The target is the Tubulin/FtsZ GTPase domain-containing protein from unclassified Burkholderiales.

Target sequence: MADTEMVILVAGLGGGTGSGVTPIMARLARAAGALTVATVVTPFEFEGEARSRTADTAIHHLKREADLLVRFSNQELMEATGDGIDQGKFFDLQNQRIAACLCELMNGNANAART

Starting binder, a nanobody: QVQLQESGGGLVAAGGSLRLSCAASGNTSNIRYMGWYRQAPGKERELVASISSDGSTIYADSVKGRFTISRDNAKNTVYLAMASLKPEDTAVYYCAALRYEVDDTGPIIIRIKRYWGQGTQVTVSS

Here is the predicted structure of the unmutated complex.
């Protein structure tokens, strides 16, 4: 895509503010001509069904509004890391995964021959 | 917002050297990458070299070992030293700068905008 601007949105979903605002920001950024990437974190199942439904609704909208959607599920990471990981180490790991993804997105834009 | 001014192009014999300069002015805060692209007649614009504000560099394979990019952060200026020039290096050379803006008052928004210079011609005669 021959865009002159890229917008990367990073949000945790499941709460009202992040889930409500993020799709609106994606639509506005894309309408303004930016290549729009939404990078989102979805909640744990133990946070309750209401938070999961709120996140799912936001994802449904983001699939339409953003050019790219990158999803990081807290539940999937918890299942992959197994029992015994402490909370601090868990979130460090998730943040490291998200940071690596963001670095690749930013480096790709810097190296791409797009205008 | 950001204006880029190239200089240093011209006509040079094969095997010769040139040094391109590009100065950024205007809103130069958070210019994370500066670099050079080139476009030969009938070809797409291609990345030649880029340098980040921390000094990390990337070169196109076709210029590795012959071109050196450098940056003076205090002057917001990027340089391309071109040596062992070949006729295939003939192109319009464009300076580019990537400015990053981060807004973290809600969802984190990273806005990346690329600015272009007007280009400077480099012609390498055989």
């Amino acid at each position: 895509m021959a865009d002159t601007e890229m917008v990367i949105l990073v949000a945790g979903l499941g709460g009202g503010t992040g889930s409500g605002v993020t799709p609106i920001m994606a639509r506005l950024a894309r309408a303004a001509g930016a290549l729009t990437v939404a990078t989102v974190v979805t909640p744990f199942e133990f946070e309750g069904e209401a938070r999961s439904r709120t996140a799912d609704t936001a994802i449904h909208h983001l699939k339409r509004e953003a050019d790219l959607l990158v999803r990081f599920s807290n539940q999937e990471l918890m299942e992959a890391t197994g029992d015994g990981i402490d909370q601090g180490k868990f979130f460090d790991l998730q943040n490291q995964r998200i940071a690596a993804c963001l670095c690749e997105l930013m480096n790709g834009n810097a190296n791409a021959a797009r205008t | 917002q950001v204006q880029l001014q190239e200089s240093g192009g011209g006509l040079v014999a094969a095997g010769g050297s040139l040094r391109l300069s590009c100065a950024a002015s205007g809103n130069t805060s958070n210019i994370r990458y500066m670099g050079w692209y080139r476009q030969a007649p009938g070809k797409e614009r291609e990345l030649v070299a880029s340098i980040s504000s921390d000094g990390s560099t990337i070169y196109a394979d076709s210029v590795k070992g012959r071109f050196t990019i450098s940056r003076d952060n205090a002057k917001n200026t990027v340089y391309l030293a071109m040596a062992s020039l070949k006729p295939e290096d003939t192109a319009v050379y464009y300076c580019a700068a990537l400015r990053y803006e981060v807004d973290d008052t809600g969802p984190i928004i990273i806005r990346i905008k690329r600015y272009w210079g007007q280009g400077t011609q480099v012609t390498v005669s055989s």

All the structures and outcomes below were computed by a model, not measured in a laboratory, so whether any of these designs truly binds is unknown. Residues are numbered sequentially along each chain as shown, not by an antibody scheme.

The first step was L98Q, at the start of the binder's CDR3. L98 rested against A110, on a helix of the target. The substitution came out ahead in the prediction, and Q98 was carried forward. Q98 kept the contact with A110 and added a hydrogen bond to the target's N109. Elsewhere, the binder's S50 gained a hydrogen bond to the target's N111, while Y100 lost one to the backbone of M106. The likely reason for the gain is polarity: glutamine can hydrogen-bond with N109, and leucine's side chain cannot.

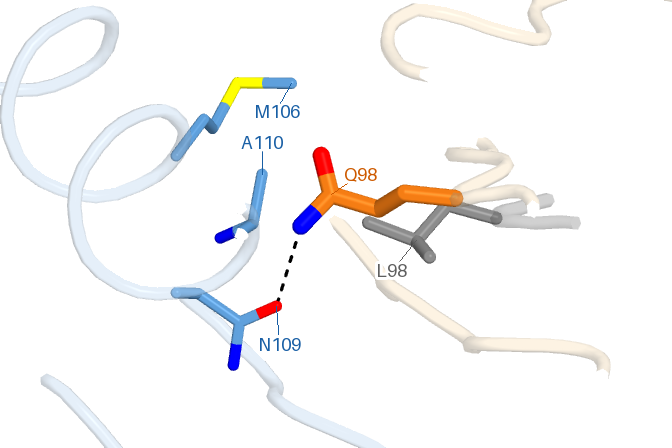
Close-up of L98Q with the target's M106, N109 and A110; the old side chain is gray, the new one orange and the target's residues blue. Only one of the repeated predictions is pictured each time, with dashes for its possible hydrogen bonds; only those that persist from model to model count as bonds in the text.

The next step combined Q98L + G106P, both in CDR3. Q98 held the N109 hydrogen bond and the A110 contact, while G106 had no steady contact with the target. The pair was predicted to be damaging, so the baseline kept Q98 and G106. L98 still touched A110 but lost N109, and P106 found no steady partner either. Since Q98L simply undoes the first step, it probably accounts for at least part of the drop; what G106P added can't be told.

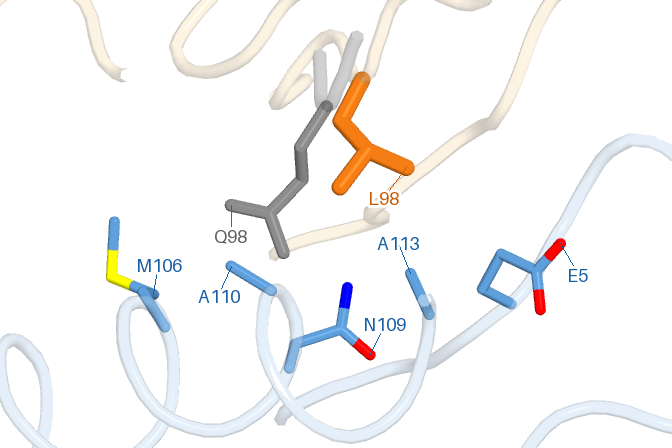
Close-up of Q98L with the target's E5, M106, N109, A110 and A113.

Step three was P107F + I110L, further along CDR3. P107 sat against V21 and M25, on a target helix. I110 paired backbone to backbone with I8, on a target strand, and also packed its side chain there. Predicted affinity fell sharply, and neither substitution was kept. The model could not place F107 or L110 with confidence, so there are no new contacts to read, and the pair alone doesn't show which change did the harm.

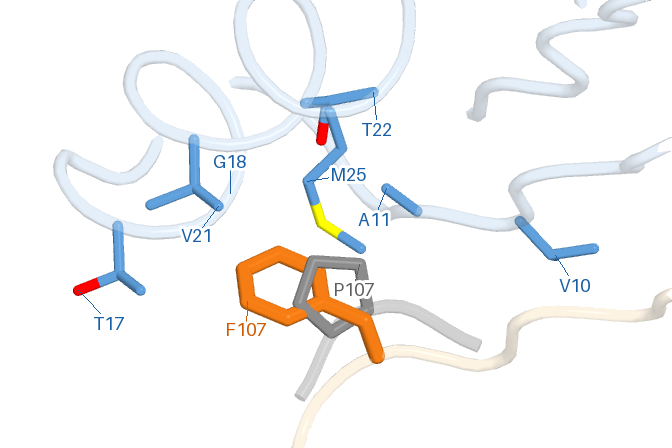
Close-up of P107F with the target's V10, A11, T17, G18, V21, T22 and M25.

I110L was then tried by itself, against the same baseline and the same I8 contacts. It came out far behind in the prediction, so I110 stayed. This one change is therefore enough to cause a large loss, though the part played by F107 remains open. L110 again had no confident placement. Leucine matches isoleucine in size and greasiness, so neither property explains the result; the different branching of the side chain may matter here.

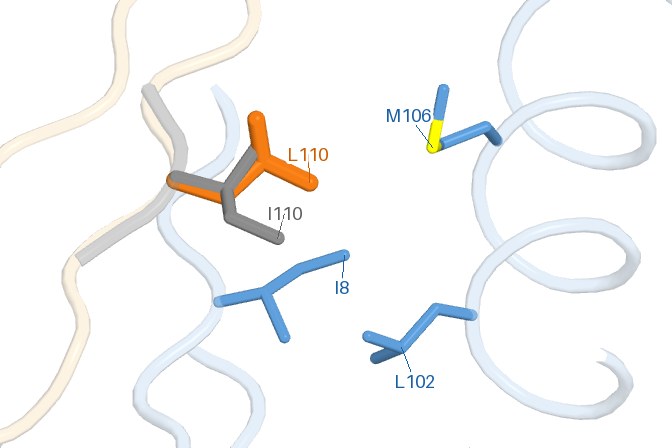
Close-up of I110L with the target's I8, L102 and M106.

Next came R111N, one position along. In this baseline the binder's R111 made only glancing contact with E5, M6 and V7 on the target strand. The substitution was predicted to be damaging and was dropped. N111 of the binder made the same light contacts, but S50 lost its hydrogen bond to the target's own N111, and P107 lost its contact with V21. One plausible reason is charge: arginine is positive and E5 negative, and asparagine is neutral.

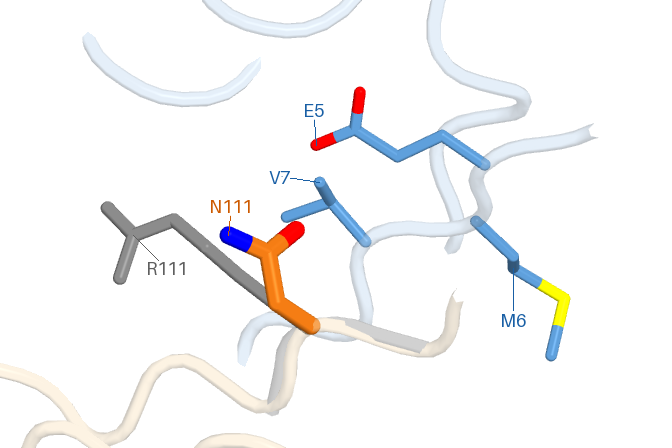
Close-up of R111N with the target's E5, M6 and V7.

The sixth step paired P107I + I108P. P107 touched V21 and M25, while I108 formed a backbone pair with V10 on the target strand and packed against it. Together they came out behind in the prediction, and the baseline was unchanged. I107 now met V21 and T22 instead of V21 and M25, and P108 was still modelled with both of its V10 contacts. With so much preserved, the contacts don't really explain the drop, and the two changes can't be separated here.

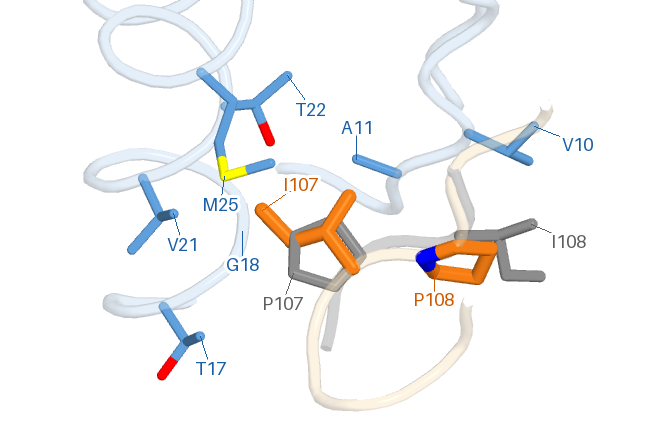
Close-up of P107I and I108P with the target's V10, A11, T17, G18, V21, T22 and M25.

S50P moved to CDR2, where S50 hydrogen-bonded to the target's N111. Predicted affinity fell, and S50 was retained. P50 only grazed N111. Y37 also lost a hydrogen bond to the backbone of A110, and I110 lost its side-chain packing on I8. The simplest inference is that proline's side chain, with no hydroxyl, cannot replace serine's hydrogen bond.

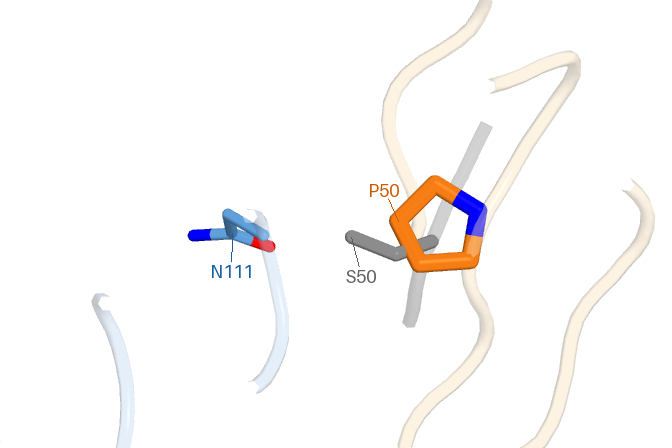
Close-up of S50P with the target's N111.

I108P was then tested alone, replacing the isoleucine that paired with and packed on V10. This was predicted to be strongly damaging, and I108 stayed. P108 had no confident placement this time. Proline lacks the backbone hydrogen that other residues can use in hydrogen bonds, which probably makes it a poor choice where the binder's backbone pairs with a strand. The loss was larger than when P107I came along with it, a hint that I107 may soften the damage.

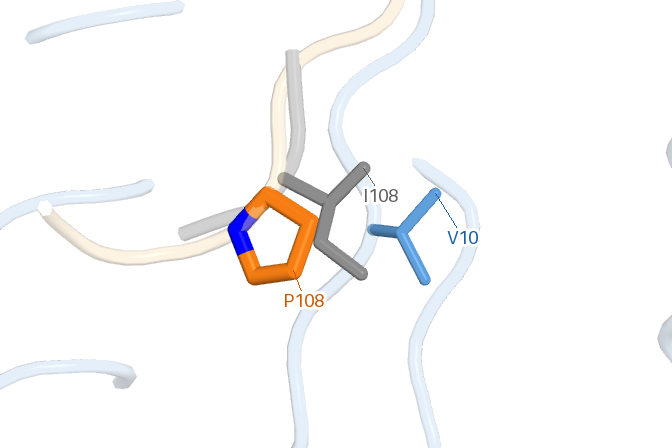
Close-up of I108P with the target's V10.

I112Y came next, near the end of the same CDR3 stretch. I112 formed a backbone pair with M6 and packed on M6 and I8. The substitution came out far behind in the prediction, so the baseline held. The model found no confident position for Y112. Tyrosine is bulkier than isoleucine and carries a polar hydroxyl, so it may simply not suit a spot lined by the greasy side chains of M6 and I8.

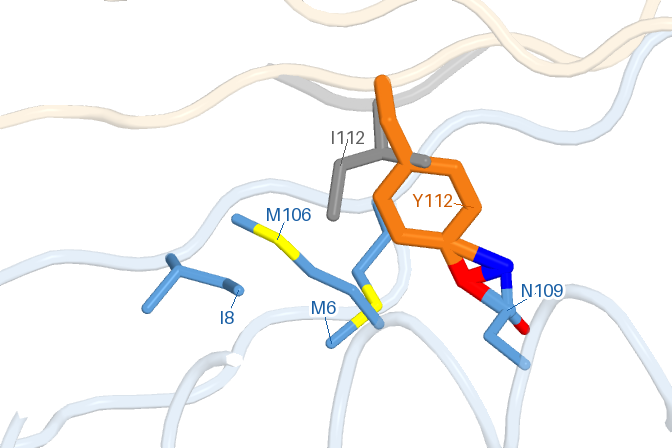
Close-up of I112Y with the target's M6, I8, M106 and N109.

Step ten was R114K. The binder's R114 paired backbone to backbone with T4, while its side chain hydrogen-bonded to the backbone of N109 and A110 and packed on A110. This change was predicted to be advantageous, and K114 joined the baseline. K114 kept all of those contacts and added a hydrogen bond to the backbone of A112. Y37 gained contacts with the target's N111, though I110 lost its packing on I8. Both side chains are positive, so charge is not the difference; lysine's slimmer end may fit better among these backbone groups.

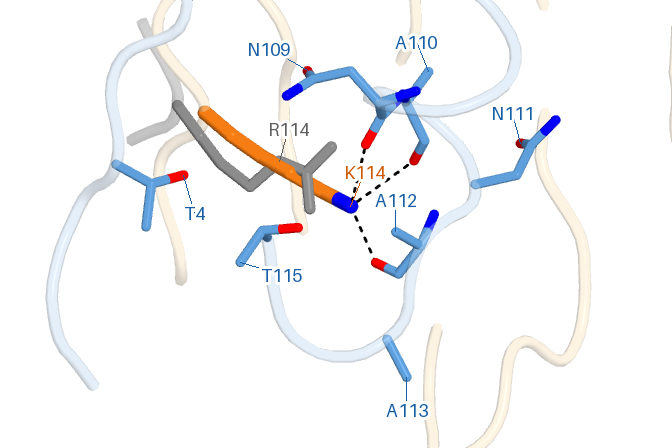
Close-up of R114K with the target's T4, N109, A110, N111, A112, A113 and T115.

R111T returned to position 111. In the new baseline, the binder's R111 formed a salt bridge with E5. Threonine came out behind in the prediction, and R111 was kept. T111 made only faint contact with T4, M6 and V7, while Y33 lost its packing on N107 and Y37 its contacts with the target's N111. As with asparagine, the likely problem is that a neutral side chain cannot answer the negative charge of E5.

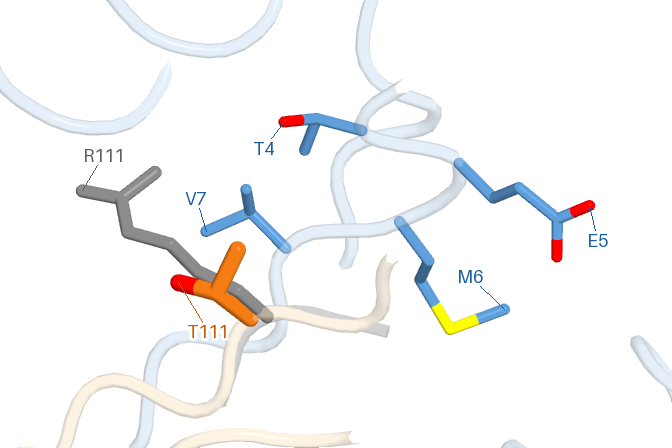
Close-up of R111T with the target's T4, E5, M6 and V7.

The following step joined Y33W + P107I, one in CDR1 and the other in CDR3. Y33 hydrogen-bonded to N107 and packed on N107 and A110, on the target's helix; P107 touched M25. Predicted affinity rose by a wide margin, and both substitutions were carried forward. W33 kept every contact and also reached the target's N111, while I107 packed on A11, V21 and M25. R32 gained a hydrogen bond to N107, and Y37 moved from N111 and A112 to T115. Both new side chains are larger and offer more greasy surface, which probably helped, but the step doesn't show how the credit divides.

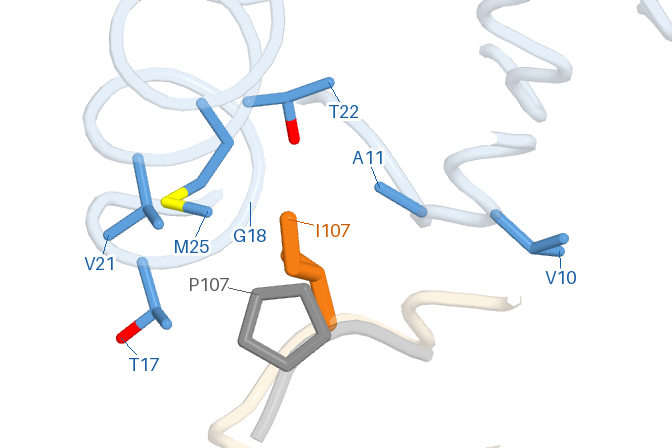
Close-up of P107I with the target's V10, A11, T17, G18, V21, T22 and M25.

Q98R + I108V followed, both in CDR3. Q98 hydrogen-bonded to N109 and to the backbone of M106 and packed on A110; I108 paired with V10 and packed on it. The pair was predicted to be strongly damaging, and neither change was adopted. R98 formed a salt bridge with E5 and kept the N109 hydrogen bond, but lost the other contacts. V108 kept its backbone pair but not its packing, as might be expected of a smaller side chain. R32 and W33 both lost their hydrogen bonds to N107. The new salt bridge evidently did not make up for these losses, though the two changes can't be told apart.

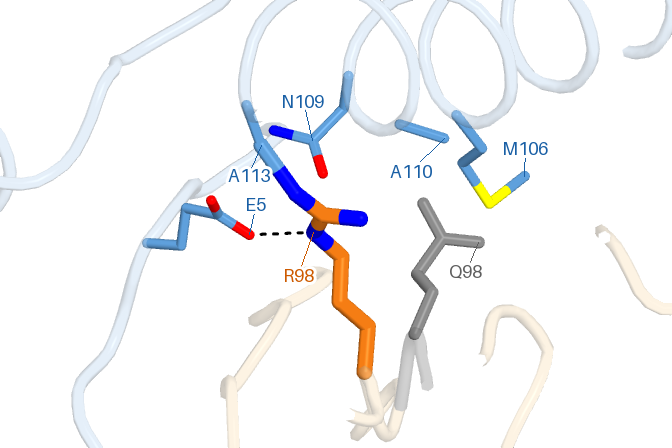
Close-up of Q98R with the target's E5, M106, N109, A110 and A113.

Y100F removed a single hydroxyl group from a CDR3 tyrosine that packed on M106. Predicted affinity dropped heavily, and Y100 stayed. F100 still packed on M106. The recorded losses lay in the framework: R45 lost its backbone pair with T115, E46 its salt bridge with the target's R114, and L47 its contact with A113. The hydroxyl clearly matters to the prediction, but it had no hydrogen bond to the target in this baseline, so the contacts don't say why.

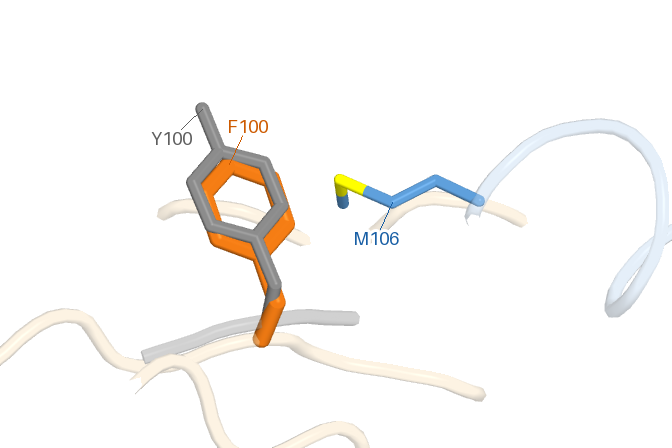
Close-up of Y100F with the target's M106.

W33N put a small polar residue in place of the CDR1 tryptophan, which hydrogen-bonded to N107 and packed on N107, A110 and the target's N111. It came out behind in the prediction, and W33 was kept. N33 held the hydrogen bond to N107 but packed only on A110. Y37 went back to N111 and A112, giving up T115, and E44 and R45 lost their contacts with R114 and T115. Asparagine offers far less surface than tryptophan's broad aromatic ring, which probably explains the loss.

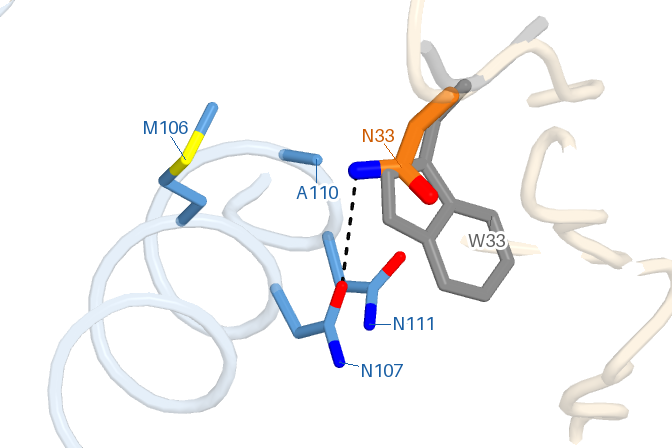
Close-up of W33N with the target's M106, N107, A110 and N111.

That left the baseline from the Y33W + P107I step as the best design overall. It differs from the start by L98Q, R114K, Y33W and P107I, and its predicted affinity is far higher.

Final binder: QVQLQESGGGLVAAGGSLRLSCAASGNTSNIRWMGWYRQAPGKERELVASISSDGSTIYADSVKGRFTISRDNAKNTVYLAMASLKPEDTAVYYCAAQRYEVDDTGIIIIRIKKYWGQGTQVTVSS

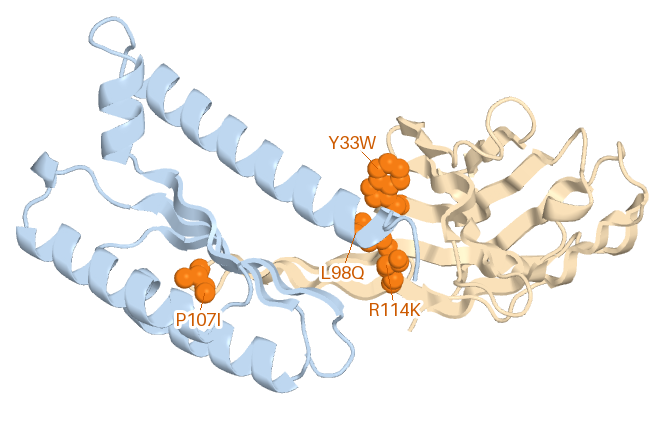
The whole final complex, with the target in pale blue, the binder in pale orange and the side chains that differ from the start as orange spheres.

What does this target want from a binder? The predictions favor a CDR3 that lies along the target's strand, with 108, 110, 112 and 114 making backbone hydrogen bonds to the stretch from T4 to V10. Positions 108, 110 and 112 favor isoleucine. Proline at 108, leucine at 110 and tyrosine at 112 were each strongly damaging alone, while valine at 108 was tried only alongside Q98R. Position 111 favors a positive charge near E5, although that contact came and went between models; neutral asparagine and threonine both fell behind. At 114, lysine is preferred to arginine.

Against the helix, position 98 favors a side chain that can hydrogen-bond with N109 and still pack on A110. Glutamine did both; leucine fell short, and arginine was tested only in a losing pair. Position 33 favors a broad aromatic that also hydrogen-bonds to N107, and asparagine kept the bond but lost surface. Position 100 favors tyrosine, hydroxyl included, for reasons the contacts leave unclear. Position 50 favors serine's small hydroxyl beside the target's N111, and proline is best avoided there. Isoleucine at 107 looks promising against V21 and M25, but it won only together with W33 and lost when paired with P108, so its own share is unsettled.